# Tuning a nanobody against a bacterial Lcl C-terminal domain-containing protein

Target sequence: MSDKDRFQDSNSGVITDSQNEKEWLPKDSYGDLGKWANLQEGLNYANLMNQVYAGGHSDWRLPSKEEMLQIYDETLVQKDWEGNEIHIASVFLTGCSYYLWTNEKNETGQSLRIDLRSGDMEFIDPGEREHQAVRLIRSKK

Starting nanobody: QVQLQESGGGLVQPGGSLRLSCAASGSAVSDMPLGWYRQPPGKQREWVATIMVYGDTYYADSVKGRFAISRDNAKNTVYLQMNDLKPEDTAVYYCNAFDGEEFSWGQGTQVTVSS

The two are predicted to dock like this:
């Protein structure tokens, strides 16, 4: 299934993943706030977007590792905030970050993030802010 | 820390219009999401509208099509244009700003819609 068939702009302000029955916001927290976010700031952004019923919903959350890997695909091309290639569907809006937090933590309290430029994942200090953002997901009900 | 001051409230008849203003100091209104909330008499504070850093706007269902949030970066001010006002819009209206960690709130301005 091509990215045009699987990921679609629903015209309600969300991106629908028909394969996994998920919806995503079209921007990440950098795209909406104009600043990088550590993990807690990303959680605060989720609270804001739920409060404002973004896309008509209030159940937005950070993705799991598995969910993040569902949108990363090295054959897909989009542009991040500085014009470098990131590997998510082109229906997601440009101008966003390439580091995205997941909801995964290890035993030492580090949090997992993905690099959308390379697909690499790494546990890092959740206080790190530089180039980090969150992209919110929900499960279709 | 941003400081916010609302103005423009008052008494208006049903079907009337008001424009609320929220003047900001200490930070630029272009640098953070800003919103309007209201507290009706005897009820909890409820969300009304939000404008995001790059201009996206969000509205509560009860005000969609009647209210419009906007901002003037040169005046460092956020507005709420309220049209087709109804008695249930009666409330103290607060503006707020989200700095990425917490909200800052204004003091509020009273809007009363009464025949």
């Amino acid at each position: 299934m091509s990215d045009k068939d699987r990921f679609q702009d629903s015209n309600s302000g969300v991106i629908t993943d028909s394969q996994n029955e998920k919806e995503w916001l079209p921007k990440d927290s950098y795209g909406d706030l104009g600043k990088w976010a550590n993990l807690q700031e990303g959680l605060n952004y989720a609270n804001l977007m739920n409060q404002v019923y973004a896309g008509g919903h209030s159940d937005w959350r950070l993705p799991s590792k598995e969910e993040m890997l569902q949108i990363y695909d090295e054959t897909l091309v989009q542009k991040d905030w500085e014009g470098n290639e990131i590997h998510i569907a082109s229906v997601f809006l440009t101008g966003c970050s390439y580091y995205l937090w997941t909801n995964e933590k290890n035993e030492t309290g580090q949090s997992l993030r993905i690099d959308l430029r390379s697909g690499d994942m790494e546990f890092i200090d959740p206080g790190e802010r530089e180039h980090q953002a969150v992209r919110l997901i929900r499960s279709k009900k | 820390q941003v400081q916010l001051q609302e103005s423009g409230g008052g008494l208006v008849q049903p079907g009337g219009s008001l424009r609320l203003s929220c003047a900001a100091s200490g930070s630029a209104v272009s640098d953070m999401p800003l919103g309007w909330y209201r507290q009706p008499p005897g009820k909890q504070r409820e969300w009304v509208a939000t404008i995001m850093v790059y201009g996206d706007t969000y509205y509560a269902d009860s005000v969609k099509g009647r209210f419009a949030i906007s901002r003037d970066n040169a005046k460092n001010t956020v507005y709420l244009q309220m049209n087709d006002l109804k008695p249930e819009d009666t409330a103290v209206y607060y503006c707020n700003a989200f700095d990425g960690e917490e909200f800052s709130w204004g003091q509020g301005t009273q809007v009363t819609v009464s025949s």

The target site spans K27 to G55, where helices carrying L33, E41, N44, L48 and V52 adjoin loops. Numbering is sequential along each chain, rather than by an antibody scheme. All structures and binding outcomes here are computed, not measured.

Each mutant is compared with the parent sequence, the best design so far. Mutated residues belong to the binder, and the residues they contact belong to the target.

## 1. T50->G/Y54->I/G100->L/F103->T

Binder T50 touches target V52, Y54 meets G31 and G34, G100 makes a backbone hydrogen bond to N44, and F103 touches L48. What is the binding consequence of these mutations?

Result: Greatly reduced predicted binding. I54 reaches K27 and L100 reaches L33 and E41, but positions 50 and 103 disengage. Lost packing may outweigh the gains.

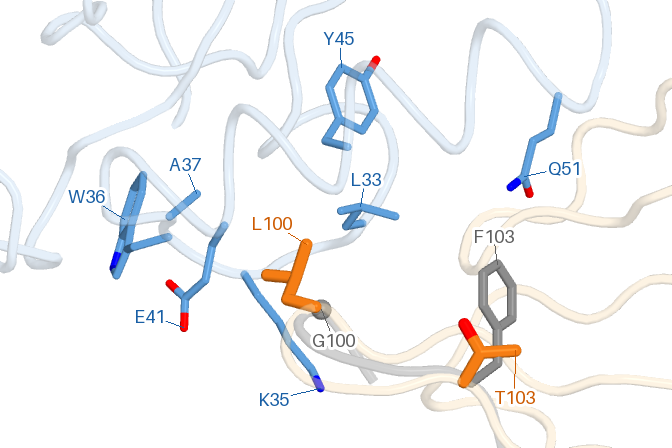
G100->L/F103->T, with old side chains gray, new ones orange, and target residues including L33 and E41 blue. Each close-up shows one of several predicted models, with close polar atoms joined by dashes; the text goes by what most predictions agree on, which may be fewer bonds.

## 2. M52->L/V53->R/Y58->L/D99->F

Binder M52 contacts target D32, L48 and M49; V53 contacts L33; Y58 contacts V52 and A54; and D99 makes a backbone hydrogen bond to K35. Does replacing them weaken or strengthen the grip?

Result: The modelled grip weakens sharply. No reliable pose emerges, so contacts cannot explain why.

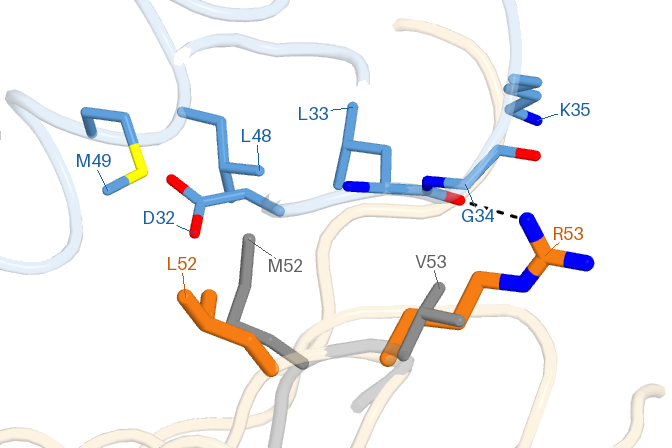
V53->R/M52->L near target D32, L33 and M49.

## 3. V53->A/D56->N/Y58->F/G100->D

Binder D56 forms a salt bridge with target K27, while V53 meets L33, Y58 meets V52 and A54, and G100 bonds to N44. What happens to affinity?

Result: Predicted affinity falls. The binder shifts, with N56 hydrogen-bonding to D32 and F58 reaching L25 and P26. Losing the salt bridge, L33 packing and binder Y37's bond to Q51 may contribute.

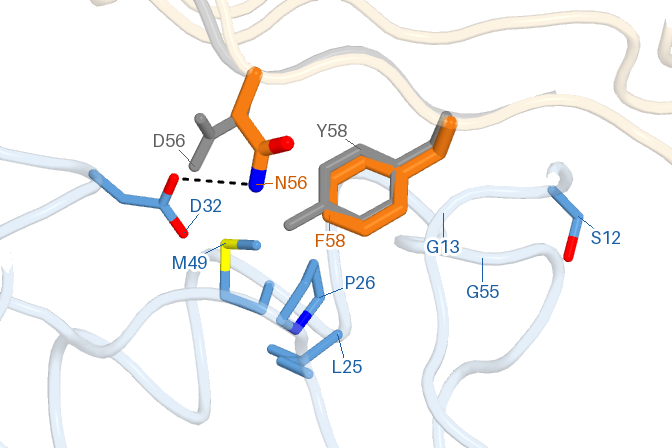
Y58->F/D56->N near target L25, P26 and D32, with the old binder overlaid on the new pose.

## 4. M52->N/Y58->V/D99->Q/F103->V

Binder M52, Y58 and F103 cover the hydrophobic target residues L48, M49 and V52, and D99 bonds to K35. Are these mutations harmful or helpful?

Result: Very harmful in the prediction, leaving the pose uncertain. Smaller or more polar side chains may cover this patch poorly.

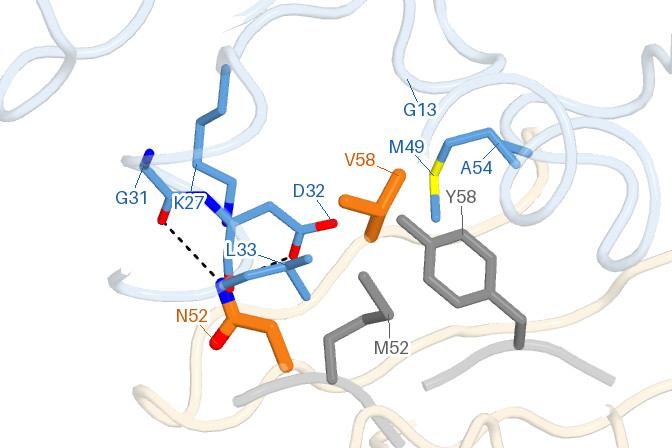
M52->N/Y58->V near target D32, M49 and A54.

## 5. Y54->F

Binder Y54, in CDR2, lies against target G31 and G34. How does removing its hydroxyl affect binding?

Result: Enhanced predicted binding, and this mutant becomes the parent sequence. F54 touches the same glycines, so its contacts do not explain the gain. A ring without a hydroxyl may be easier to bury.

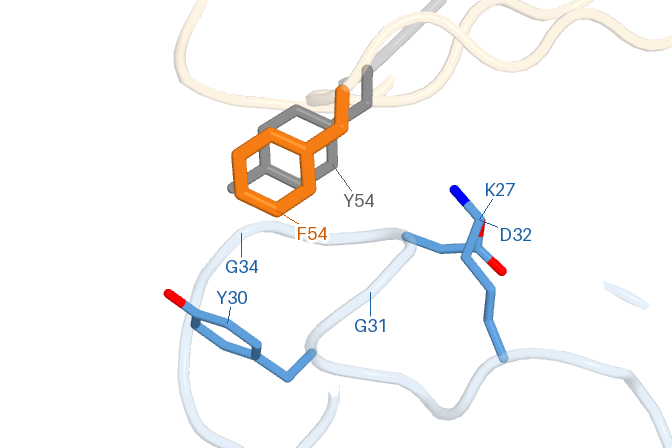
Y54->F beside target G31 and G34.

## 6. P33->V/D99->Y/E101->F/F103->W

Binder P33, in CDR1, touches target L33 and L48. In CDR3, D99 bonds to K35, E101 now grazes N44, and F103 meets L48. Does the grip loosen or tighten?

Result: It is predicted to tighten, and all four mutations join F54 in the parent sequence. F101 nestles against L33, K35, A37 and E41, with a backbone hydrogen bond to N44. W103 adds Q51, V33 keeps L48, and Y99 has no stable partner. Replacing an acid near target E41 with a ring plausibly helps, although no mutation is isolated.

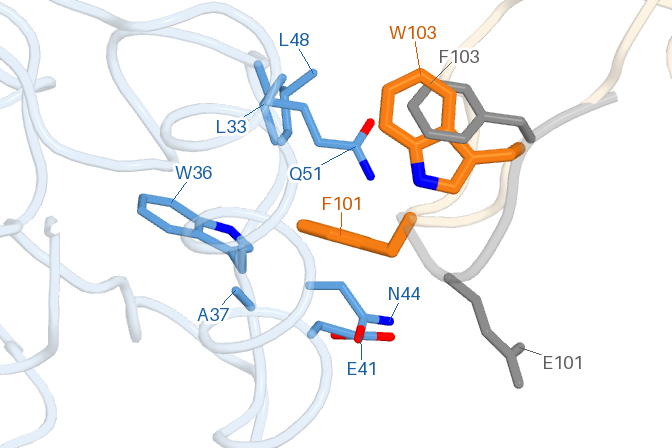
E101->F/F103->W near target L33, E41, L48 and Q51.

## 7. F101->H

Binder F101 rests among target L33, K35, A37 and E41. What happens to affinity with histidine there?

Result: Computed affinity falls steeply. H101 retains only E41, suggesting that a smaller, more polar ring fills this spot poorly.

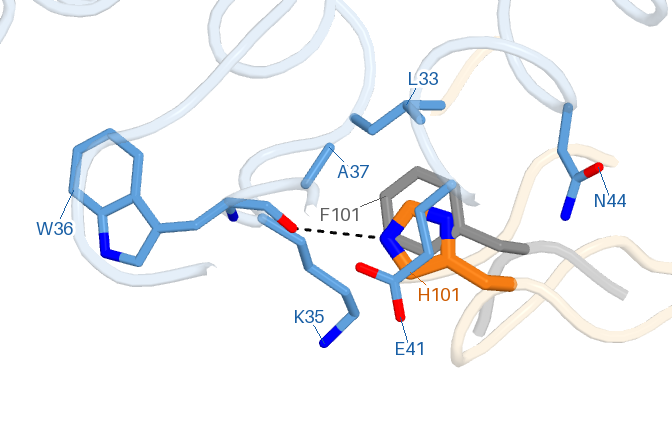
F101->H near target L33, A37 and E41.

## 8. A28->S/V33->P/Y99->D/F101->Y

Binder A28 and Y99 lack lasting contacts, V33 touches target L48, and F101 lies between L33 and E41. Does this combination harm or help?

Result: It harms the modelled complex. P33 and D99 regain their original contacts, but Y101 leaves L33, K35 and A37 and hydrogen-bonds to N38. The ring's displacement in this combination may be costly.

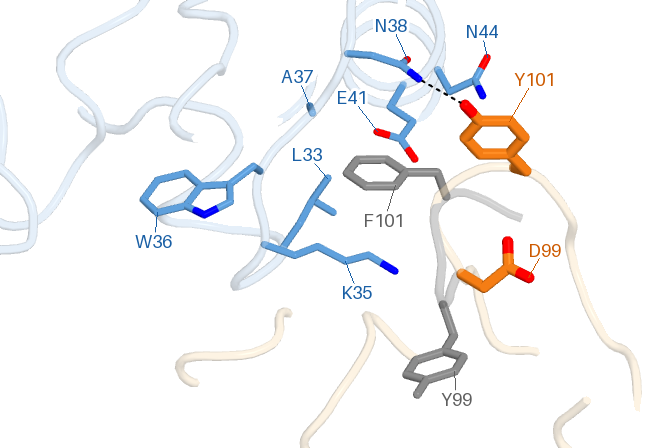
F101->Y/Y99->D near target K35, N38 and E41.

## 9. T50->L/Y58->I/F98->P/F101->L

Binder T50 and Y58 share target V52, F98 touches N44 and L48, and F101 covers the patch around A37. What follows for binding?

Result: Much weaker predicted binding. The pose moves, L101 disengages, I58 loses V52 and P98 loses N44. Removing three aromatic rings probably costs more than L50 gains by reaching L48.

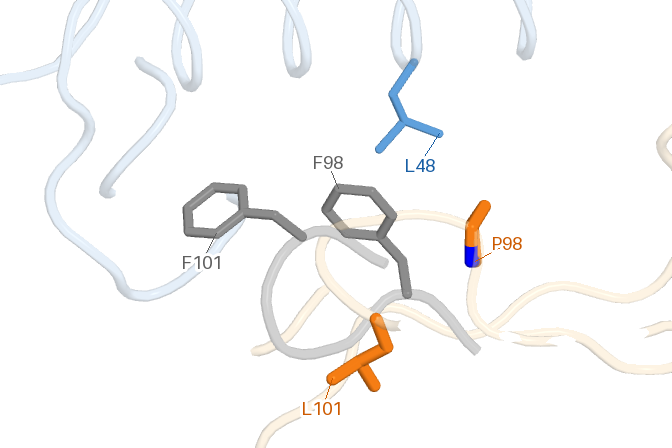
F101->L/F98->P with target L48, the old binder overlaid on the new pose.

## 10. T50->L/F54->N/F101->Y/W103->E

Binder T50 meets target V52, F54 now spans D32 to G34, F101 covers the A37 patch, and W103 meets L48 and Q51. Is the mutant's grip weaker or stronger?

Result: Far weaker, as modelled. L50 and Y101 stay engaged, but N54 scarcely reaches the target, E103 detaches, and binder D56 loses its salt bridge. Swapping rings for polar groups likely sacrifices useful packing.

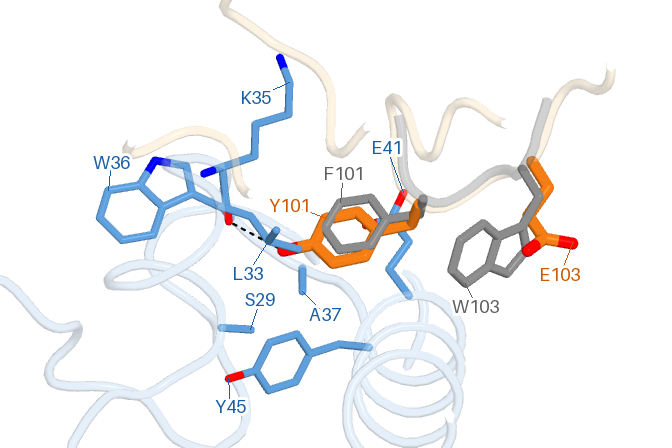
F101->Y/W103->E with target L33, K35 and Y45.

## 11. F54->S

Binder F54 lies across target D32, L33 and G34. What does serine do to affinity?

Result: Predicted affinity drops sharply. S54 merely brushes K27 and D32 and seems too small to cover this stretch.

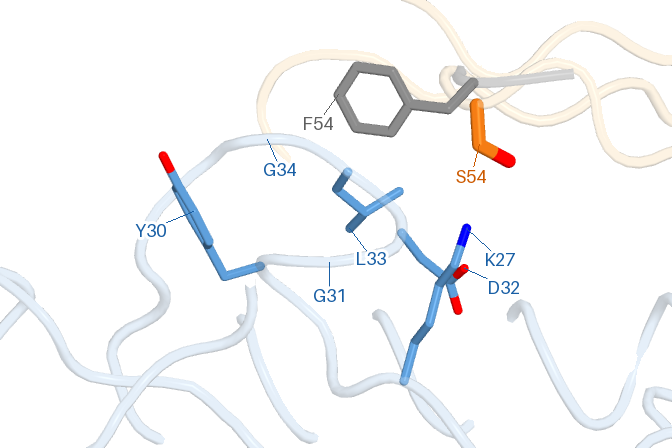
F54->S near target K27, D32 and G34.

## 12. W103->I

Binder W103 leans on target L48 and Q51. Is isoleucine harmful or helpful?

Result: Neither; the prediction is roughly neutral, and the parent sequence stays. I103 makes no lasting contact, suggesting that this position's packing is dispensable here.

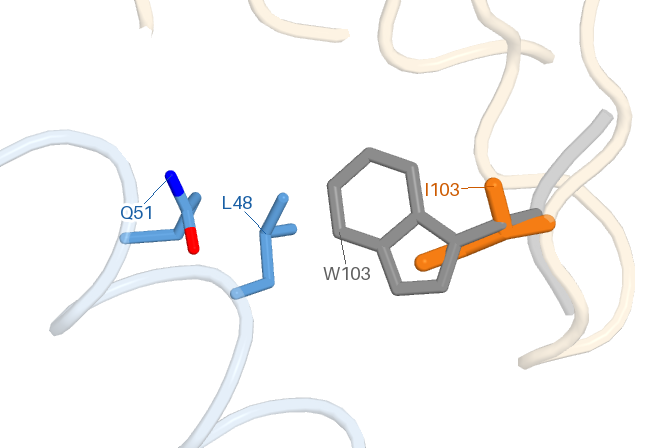
W103->I beside target L48 and Q51.

## 13. V33->P/Y58->K/F101->Y/W103->D

Binder V33 and W103 touch target L48, Y58 meets V52 and A54, and F101 covers the A37 patch. How does binding respond?

Result: Reduced predicted binding. P33 meets L33, K58 keeps only V52, D103 disengages, and Y101 moves to Q40. Uncovering the A37 patch may again contribute.

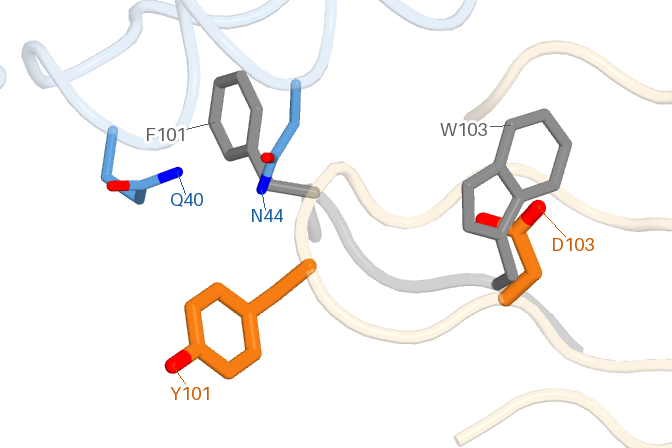
F101->Y/W103->D with target Q40 and N44, the old binder overlaid on the new pose.

## 14. M52->D/F54->I/D56->E/F98->W

Binder M52 and F54 touch target D32, D56 pairs with K27, and F98 meets N44 and L48. Do these mutations weaken or strengthen the grip?

Result: They greatly weaken the predicted grip, and the binder cannot be placed reliably. Repulsion between binder D52 and target D32 is one possible cause.

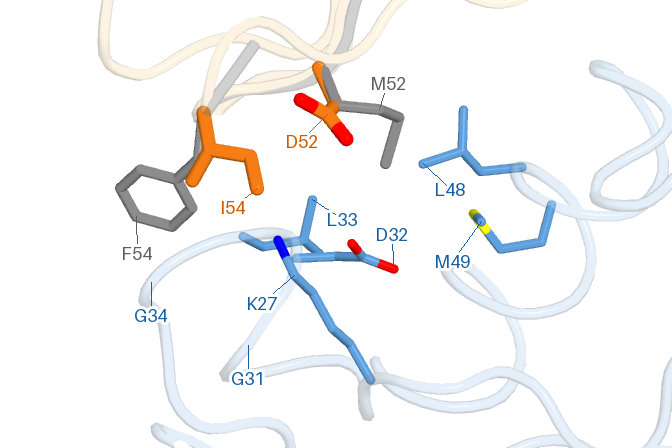
F54->I/M52->D near target D32 and M49, with the mutant overlaid on the earlier pose.

## 15. V33->P/G100->I/F101->Y/W103->F

Binder V33 and W103 contact target L48, G100 now lacks a steady partner, and F101 covers the A37 patch. What happens to affinity?

Result: Computed affinity holds about steady, and the parent sequence is kept. Y101 preserves the packing and hydrogen-bonds to the K35 and W36 backbone. P33 and F103 touch L48, while I100 stays free. Similar coverage probably explains the tie.

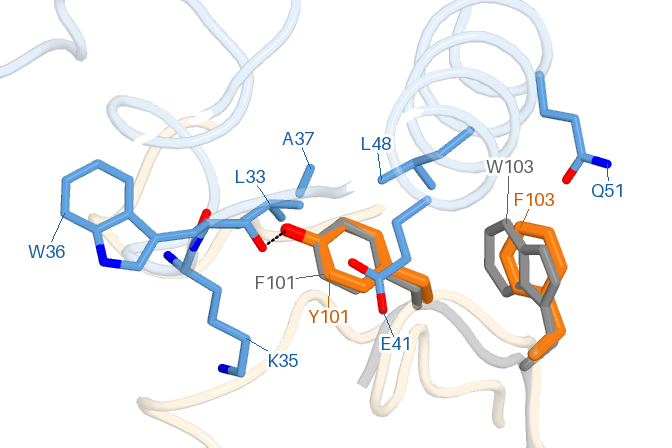
F101->Y/W103->F near target K35, W36 and L48.

## 16. V33->I

Binder V33 touches target L48. Does an extra carbon harm or help?

Result: It is predicted to harm greatly. I33 adds L33 and V52, but binder V53 loses target L33 and F101 loses K35. The added bulk may push neighbouring loops out of place.

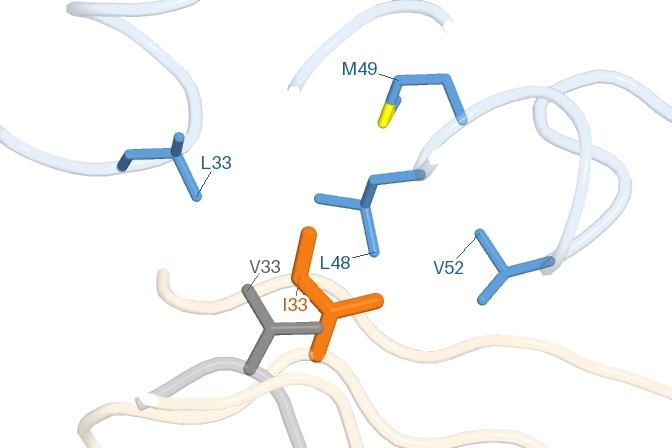
V33->I among target L33, L48 and V52.

## 17. T50->N/F54->W/F98->L/F101->M

Binder T50 meets target V52, while F54, F98 and F101 pack around G34, L48 and A37, respectively. What is the consequence for binding?

Result: Greatly reduced predicted binding, with no dependable pose. Replacing three phenylalanines may spoil the fit, but no single mutation can be blamed.

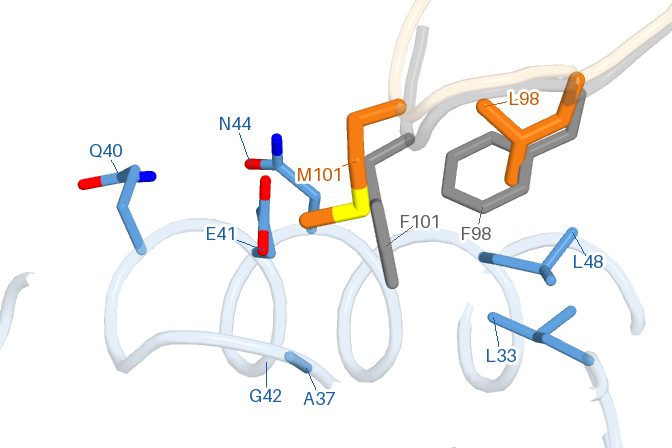
F101->M/F98->L near target A37, N44 and L48, with the mutant overlaid on the earlier pose.

## 18. F101->Y

Binder F101 contacts target L33, K35, A37 and E41. Does adding only a hydroxyl weaken or strengthen the grip?

Result: Neither; the modelled grip is essentially unchanged, and F101 stays. Y101 keeps most of the packing and bonds to the K35 and W36 backbone, perhaps just repaying the cost of burying its hydroxyl.

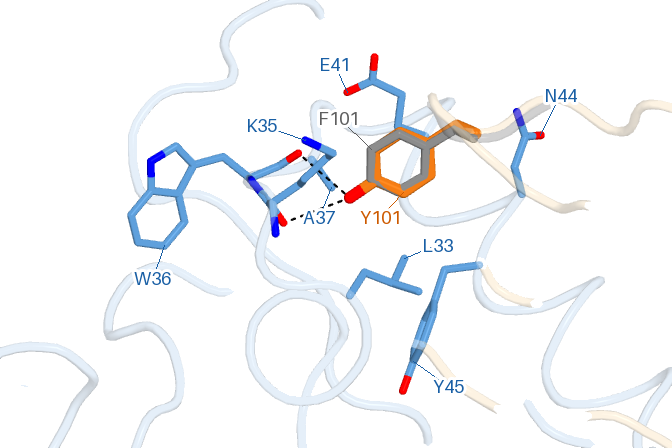
F101->Y near target K35, W36 and A37.

## What this target wants

The best design is mutant 6, carrying P33->V/Y54->F/D99->Y/E101->F/F103->W, with far better predicted binding than the start.

Final sequence: QVQLQESGGGLVQPGGSLRLSCAASGSAVSDMVLGWYRQPPGKQREWVATIMVFGDTYYADSVKGRFAISRDNAKNTVYLQMNDLKPEDTAVYYCNAFYGFEWSWGQGTQVTVSS

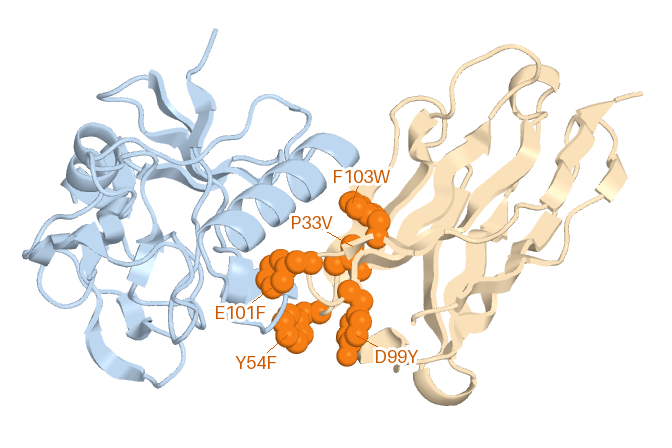
The final complex, with the target pale blue, the binder pale orange and mutated side chains as orange spheres.

The predictions favor two aromatic anchors on the binder: phenylalanine at 54, across target D32 to G34, and phenylalanine or tyrosine at 101, seated between target L33 and E41. Binder position 33 suits compact valine, or proline in some combinations, while 103 tolerates isoleucine.

They also favor keeping binder T50, M52, Y58 and F98 against the hydrophobic helix bearing target L48, M49 and V52, and D56 paired with K27, although these positions change only in combinations. Framework Y37 and W47 contact target Q51 and V52, respectively, but are untested.

For predicted binding, avoid serine at binder position 54, histidine at 101 and isoleucine at 33, and be wary of polar replacements at 52. Extra contacts or hydrogen bonds alone do not ensure a better design.